# Editing a nanobody against a Streptomyces HNH endonuclease family protein

The surface covered by the starting nanobody was largely helical, with a short loop and an adjoining strand. It mixed aromatic and aliphatic side chains with positively charged arginines. The target was a Streptomyces HNH endonuclease family protein, possibly a single domain of it.

Target sequence: MCIESRKEVQITRDDVLRRDLTELREGDRNRCVVLSGVLLDPYTGKRIPYTYRRASQIQTDHVVALGAAWRAGAYAWTPQRRLEYANDLDVLLAVDKQTNQDKGSRTADKWRPPRRAYWCEYARRCTGIKAKYALSVTGPEKRALQEMLADCPQ

Starting nanobody: QVQLQESGGGLVQAGGSLRLSCAASGRTEGINVMGWFRKAPGKEREFVAAILLEDDEFYYADSVKGRFAFSRDNAKNTVYLQMNSLKPEDTAVYYCVAEELRPDDGDLAVLYIYWGQGTQVTVSS

All structures, and all gains or losses in binding, were computed rather than measured. Numbering runs sequentially along each chain, without an antibody scheme. Edited residues always belong to the binder, and the starting design served as the current lead at the outset.

## Trial 1

The edits were Tyr59 to Leu in CDR2 and Ala109 to Ser in CDR3. Tyr59 had rested against target Trp70 and Tyr75, while Ala109 only grazed the target. The pair left the predicted hold much looser than the current lead's. No reliable pose emerged, so contacts could not explain the loss.

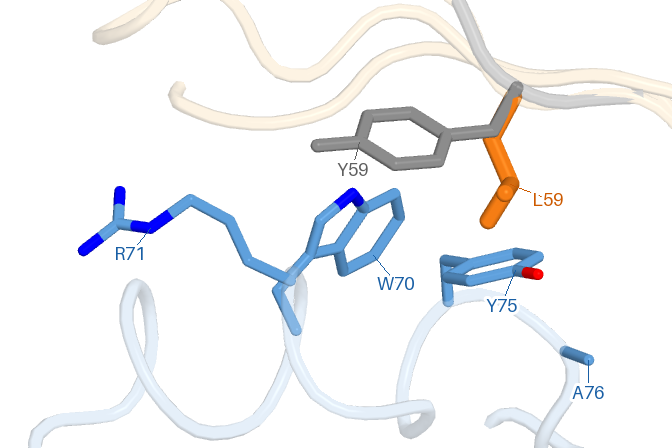
Tyr59 to Leu near target Trp70 and Tyr75, overlaid on the earlier pose, with the old side chain gray, the new one orange and target residues blue. In every panel, a dashed line is a polar contact in that particular model; the description keeps to bonds found in a majority of the models.

## Trial 2

CDR2 received Ile51 to Leu and Leu52 to Ile. Ile51 had brushed target Trp70, and Leu52 had packed against Gly67 and Trp70. Once these edits were made, the modelled interaction was severely undermined. The binder had no dependable placement, suggesting that side-chain shape mattered even with hydrophobicity unchanged.

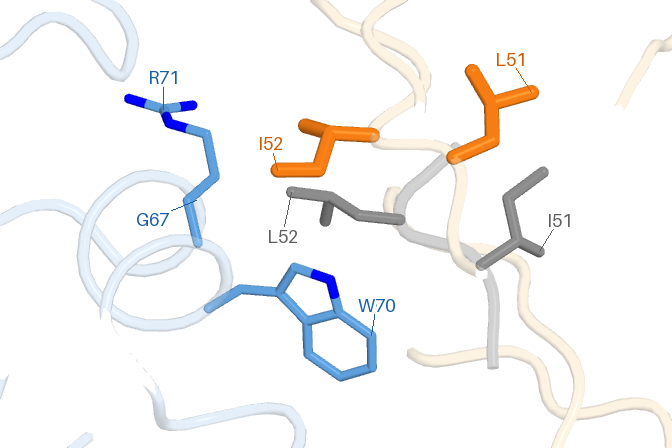
Ile51 to Leu and Leu52 to Ile beside target Gly67, Trp70 and Arg71.

## Trial 3

Val33 to Ile in CDR1 and Ala50 to Gln in CDR2 altered residues touching target Trp70. Per the model, they probably lowered affinity. Both still reached Trp70, and Gln50 hydrogen-bonded to target Arg82 and the Tyr75 backbone. Binder Glu54 lost its salt bridge to target Arg71, but other contacts formed, leaving the cause unclear.

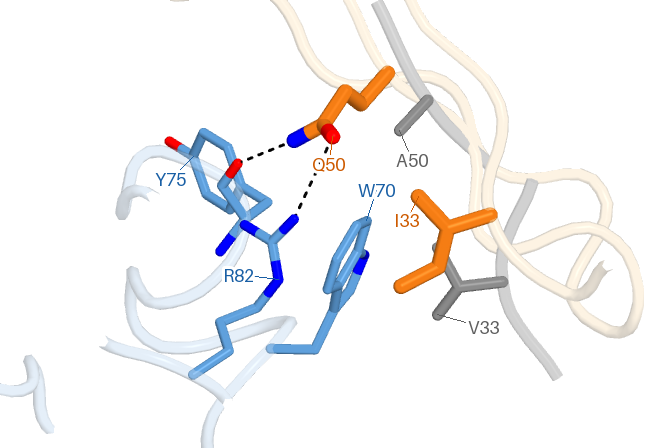
Val33 to Ile and Ala50 to Gln with target Trp70, Tyr75 and Arg82.

## Trial 4

Leu52 to Phe accompanied Glu99 to Phe in CDR3. Leu52 had touched target Gly67 and Trp70, and Glu99 had formed a salt bridge with target Arg82. The combination was predicted to be highly unfavorable for binding. No credible complex resulted, perhaps because an uncharged ring could not replace the ion pair.

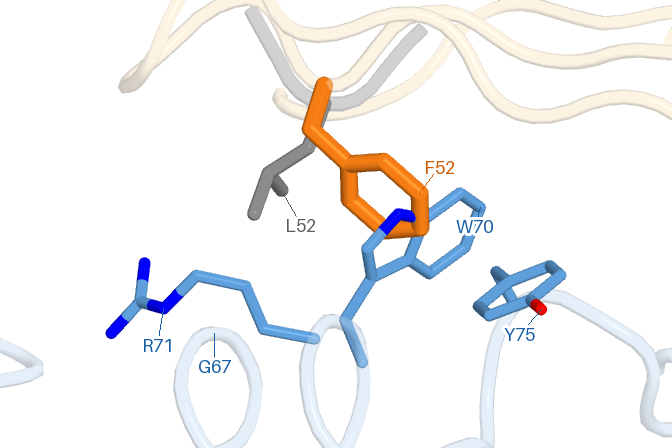
Leu52 to Phe near target Gly67 and Trp70, overlaid on the earlier pose.

## Trial 5

Tyr59 to Trp came with Leu111 to Met in CDR3. Tyr59 had contacted target Trp70 and Tyr75, and Leu111 target Arg82, Leu83 and Ala86. With these edits in place, the binder appeared in the model to outbind the current lead, and replaced it.

Trp59 added target Arg71 to its contacts, while Met111 kept Arg82 and Leu83 but released Ala86. Binder Glu99 gained packing against target Pro79, and binder Glu54 lost its bridge to Arg71. Flexible methionine may have fitted the helix better, though neither edit was tested alone.

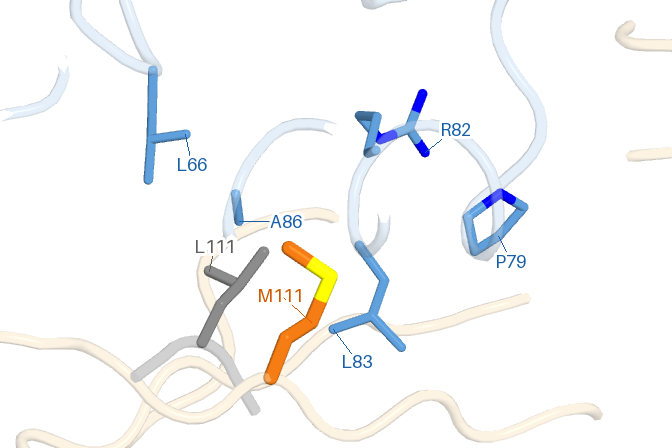
Leu111 to Met among target Pro79, Arg82, Leu83 and Ala86.

## Trial 6

Trp59 to Gln was paired with Asp107 to Ile in CDR3. Trp59 had covered target Trp70, Arg71 and Tyr75. Asp107 had bridged to target Arg13, touched target Gln59 and hydrogen-bonded to the Thr60 backbone. According to the prediction, the edits made the binder better at holding the target, and this variant became the current lead.

Binder Gln59 retained Trp70 and Tyr75, so an aromatic ring seemed unnecessary there. Ile107 packed against target Arg13 and Tyr50 and formed a backbone-to-backbone hydrogen bond with Thr60. Binder Asp104 now bridged to Arg13, plausibly letting the loop gain nonpolar packing while still pairing that charge.

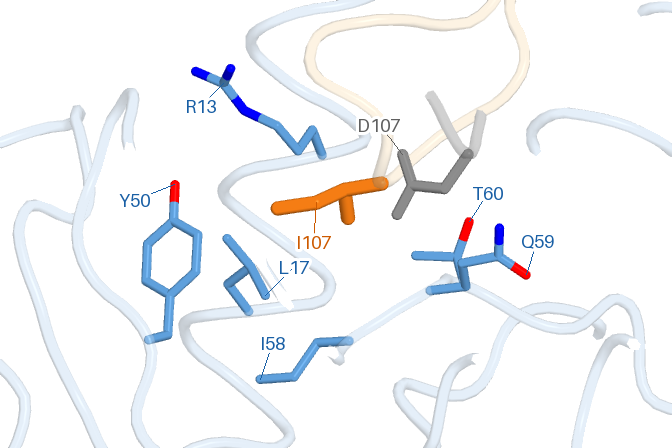
Asp107 to Ile beside target Arg13, Tyr50 and Thr60.

## Trial 7

CDR3 received Val97 to Leu and Met111 to Tyr. Val97 had touched target Pro79, and Met111 target Arg82 and Leu83. The edits left the computed grip far looser than the current lead's. Leu97 kept Pro79, but Tyr111 traded Arg82 for Leu66 and Ala86. Binder Phe37 lost target Thr78, hinting that the added bulk disturbed framework packing.

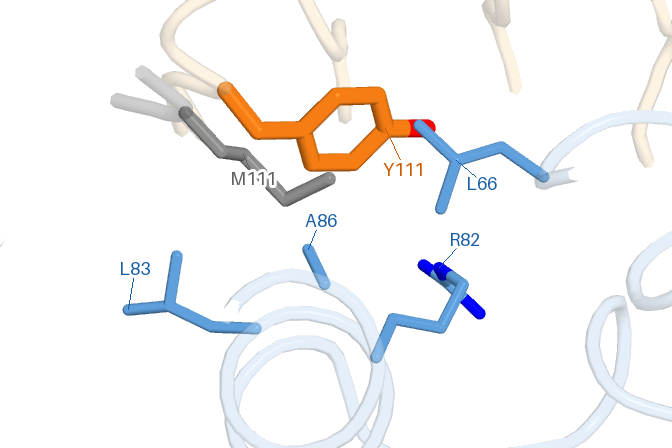
Met111 to Tyr with target Leu66, Arg82, Leu83 and Ala86.

## Trial 8

Glu99 to Thr and Asp104 to Ser replaced the CDR3 acids paired with target Arg82 and Arg13, respectively. Once both edits were made, the predicted interaction was badly undermined. The pose was indeterminate, possibly because short, neutral side chains could not sustain those salt bridges.

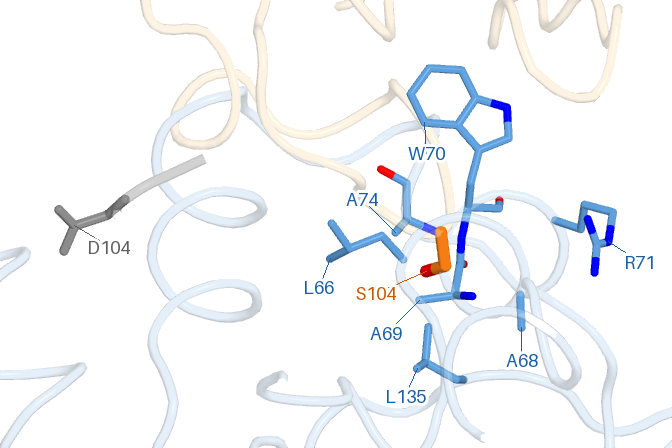
Asp104 to Ser, overlaid on the earlier pose, with target Leu66, Trp70 and Arg71 among the residues drawn.

## Trial 9

Ala50 to Thr accompanied Glu99 to Asp. Ala50 had only skimmed target Trp70, while Glu99 had engaged target Pro79 and Arg82. Per the model, affinity probably fell sharply. No trustworthy pose was found. Aspartate kept the charge but may have lacked the reach, although Thr50 could also have been responsible.

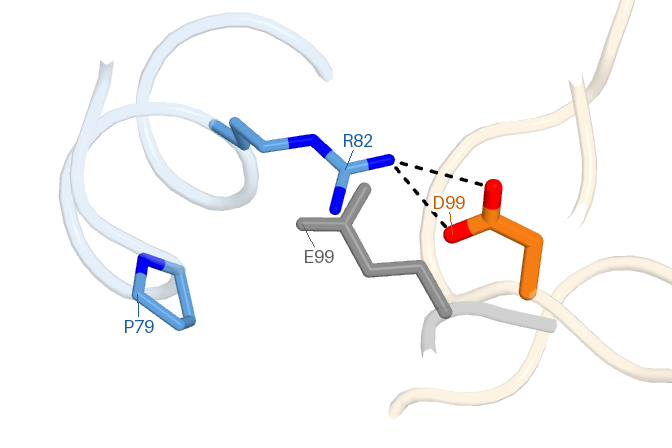
Glu99 to Asp near target Pro79 and Arg82.

## Trial 10

The edits were Asp104 to Gln and Met111 to Ile. Asp104 had engaged target Val9 and Arg13, and Met111 target Arg82 and Leu83. The pair was computed to be strongly unfavorable for binding. Gln104 merely grazed Val9, and Ile111 moved to Leu66 and Ala86. Binder Phe37 and Val97 both lost target Pro79. The missing charge and altered packing probably both contributed.

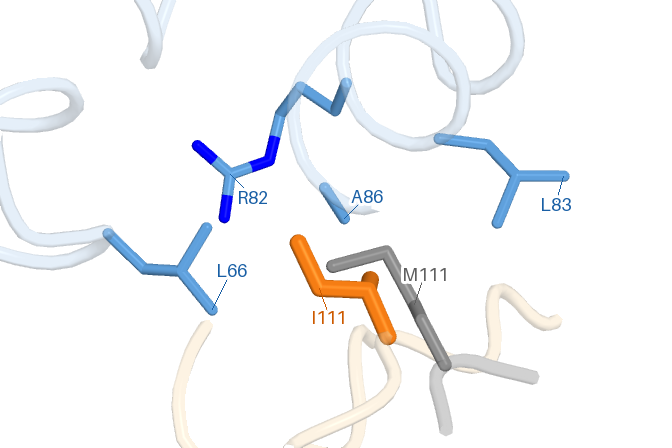
Met111 to Ile with target Leu66, Arg82, Leu83 and Ala86.

## Trial 11

Ala50 to Val enlarged a residue at the edge of target Trp70, and Asp104 to Arg reversed a charge facing target Arg13. With these in place, the modelled binder appeared to greatly underperform the current lead. Its placement was unresolved, and repulsion between the arginines was one possible cause.

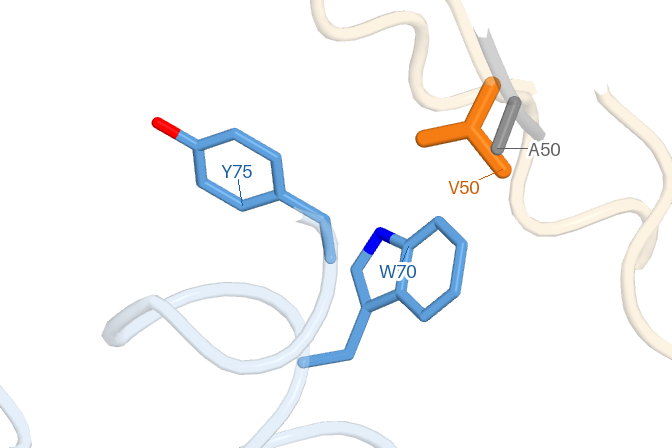
Ala50 to Val near target Trp70 and Tyr75.

## Trial 12

CDR3 received Leu101 to Phe and Met111 to Leu. Leu101 had touched target Leu66, and Met111 target Arg82 and Leu83. According to the prediction, the binder became much worse at holding the target. Those contacts survived and Leu111 added Ala86, but binder Phe37, Val97 and Asp104 lost target Thr78, Pro79 and Arg13, respectively. The changed shapes may have unsettled the wider interface.

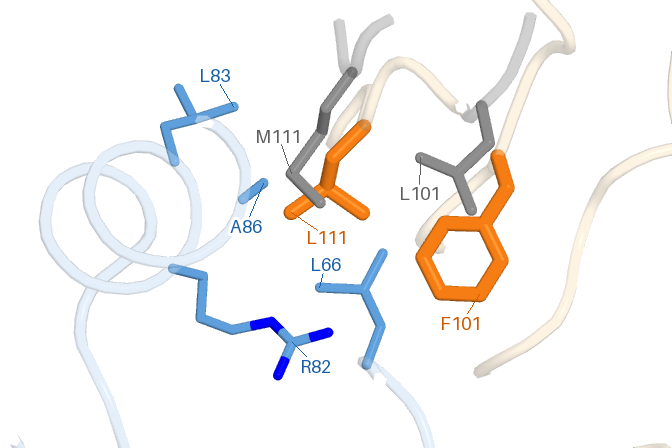
Leu101 to Phe and Met111 to Leu with target Leu66, Arg82, Leu83 and Ala86.

## Trial 13

Leu52 to Arg and Glu99 to Gln altered the partners of target Trp70 and of target Pro79 and Arg82, respectively. They left the predicted hold far looser than the current lead's. No convincing pose remained. Arg52 may have been repelled by target Arg71, and neutral Gln99 could not form a salt bridge.

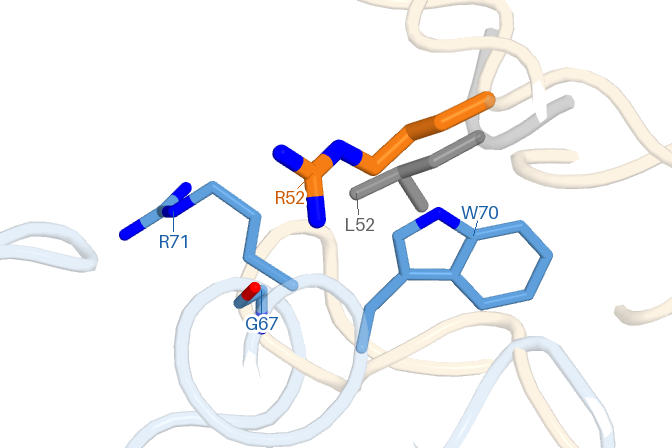
Leu52 to Arg near target Trp70 and Arg71, overlaid on the earlier pose.

## Trial 14

CDR3 received Ile107 to Tyr and Val110 to Met. Ile107 had engaged target Arg13, Tyr50 and Thr60, and Val110 target Val9. Once these edits were made, the computed interaction was greatly undermined. Both positions kept their partners, and Tyr107 added Ile58. However, binder Asp104, Val97 and Ile113 lost target Arg13, Pro79 and Leu83, respectively, suggesting that extra bulk displaced the loop.

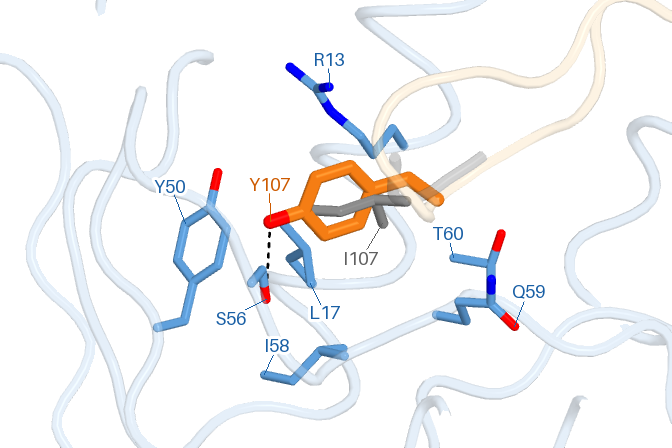
Ile107 to Tyr among target Arg13, Tyr50, Ile58 and Thr60.

## Trial 15

Gln59 to Leu came with Asp105 to Glu in CDR3. Binder Gln59 had touched target Trp70 and Tyr75, and Asp105 had bridged to target Arg13. Per the model, affinity probably dropped steeply. The pose shifted, Leu59 exchanged Tyr75 for Arg71, and Glu105 found no stable partner. Binder Phe37 and Phe47 also lost contacts. As in trial 1, leucine at 59 may have suited the aromatic patch poorly.

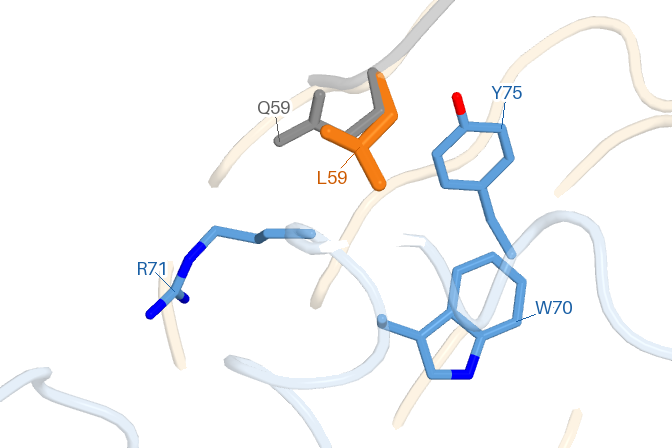
Gln59 to Leu with target Trp70, Arg71 and Tyr75, the old binder overlaid on the new pose.

## Trial 16

Ile107 to Asp accompanied Ile113 to Gly in CDR3. Ile107 had packed against target Arg13 and Tyr50, and Ile113 against target Pro79 and Leu83. The pair was predicted to be very unfavorable for binding. Asp107 bridged to Arg13 at the expense of binder Asp104 and lost Tyr50, while Gly113 scarcely reached Pro79. Reduced nonpolar packing was the likely cost.

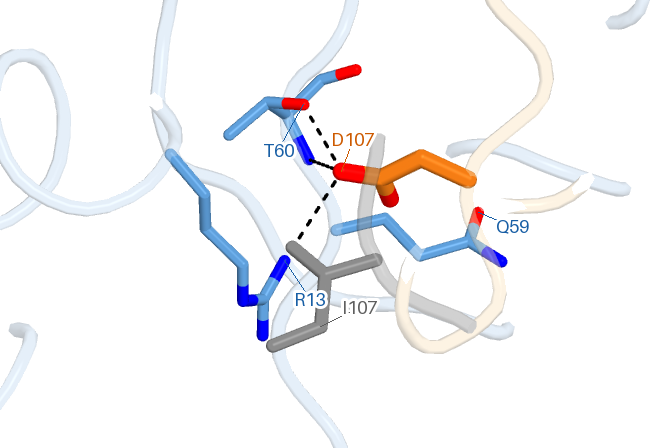
Ile107 to Asp with target Arg13, Gln59 and Thr60, the old binder overlaid on the new pose.

## Trial 17

CDR3 received Glu99 to Gln and Leu108 to Gly. Glu99 had paired with target Arg82, and Leu108 had nestled among target Val9, Thr12, Arg13, Thr60 and Leu92. With these edits in place, the binder appeared to fall far short of the current lead in the model. No pose was well supported, plausibly because both a charge pair and a hydrophobic anchor were gone.

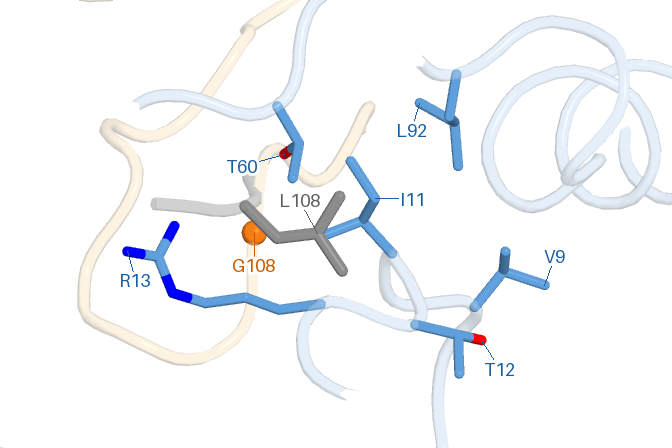
Leu108 to Gly among target Val9, Thr12, Arg13, Thr60 and Leu92.

## Trial 18

Glu99 to Asp and Asp104 to Trp altered the partners of target Arg82 and Arg13, respectively. According to the prediction, the binder became far worse at holding the target. The complex could not be placed reliably, perhaps because one acid was shortened and the other removed.

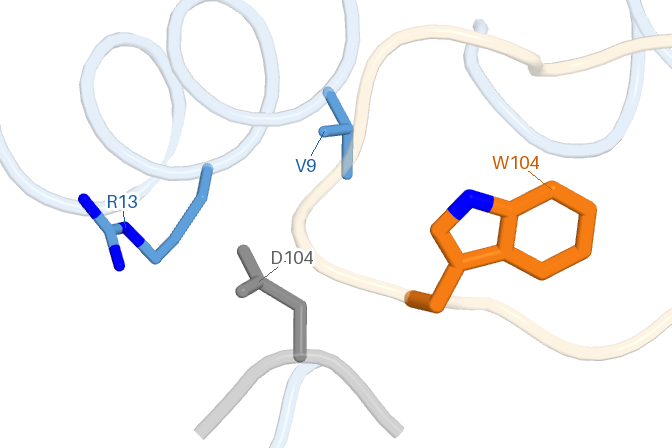
Asp104 to Trp near target Val9 and Arg13, overlaid on the earlier pose.

## The final design and what the target favors

The best design came from trial 6 and differed from the start by Tyr59 to Gln, Asp107 to Ile and Leu111 to Met. It was predicted to bind far better than the start, with moderate confidence in its interface.

Final sequence: QVQLQESGGGLVQAGGSLRLSCAASGRTEGINVMGWFRKAPGKEREFVAAILLEDDEFQYADSVKGRFAFSRDNAKNTVYLQMNSLKPEDTAVYYCVAEELRPDDGILAVMYIYWGQGTQVTVSS

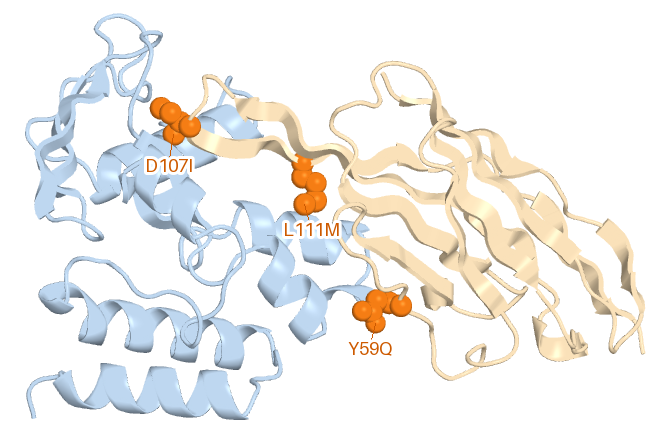
The final complex, with the target pale blue, the binder pale orange and side chains differing from the start as orange spheres.

Because edits came in pairs, the preferences at single positions are inferences. The predictions favored acids facing the target's arginines: binder Glu99 at Arg82, and binder Asp104 and Asp105 at Arg13. Beside these, they favored aliphatic packing, with binder Ile107 against target Tyr50, Leu108 between target Val9 and Leu92, and Met111 along target Arg82 and Leu83. Binder Phe37, Val97, Ile113 and Trp115 surrounded target Pro79. Binder Leu52 and Gln59 covered target Trp70, with tryptophan also tolerated at 59.

The predictions argued against neutralizing or resizing those acids, replacing Leu52, enlarging Ala50 or putting leucine at 59. They also disfavored aromatic rings at binder positions 101, 107 and 111, and glycine at 108 or 113. Variants that gained a local contact while loosening the packing around target Thr78 and Pro79 were predicted to bind worse.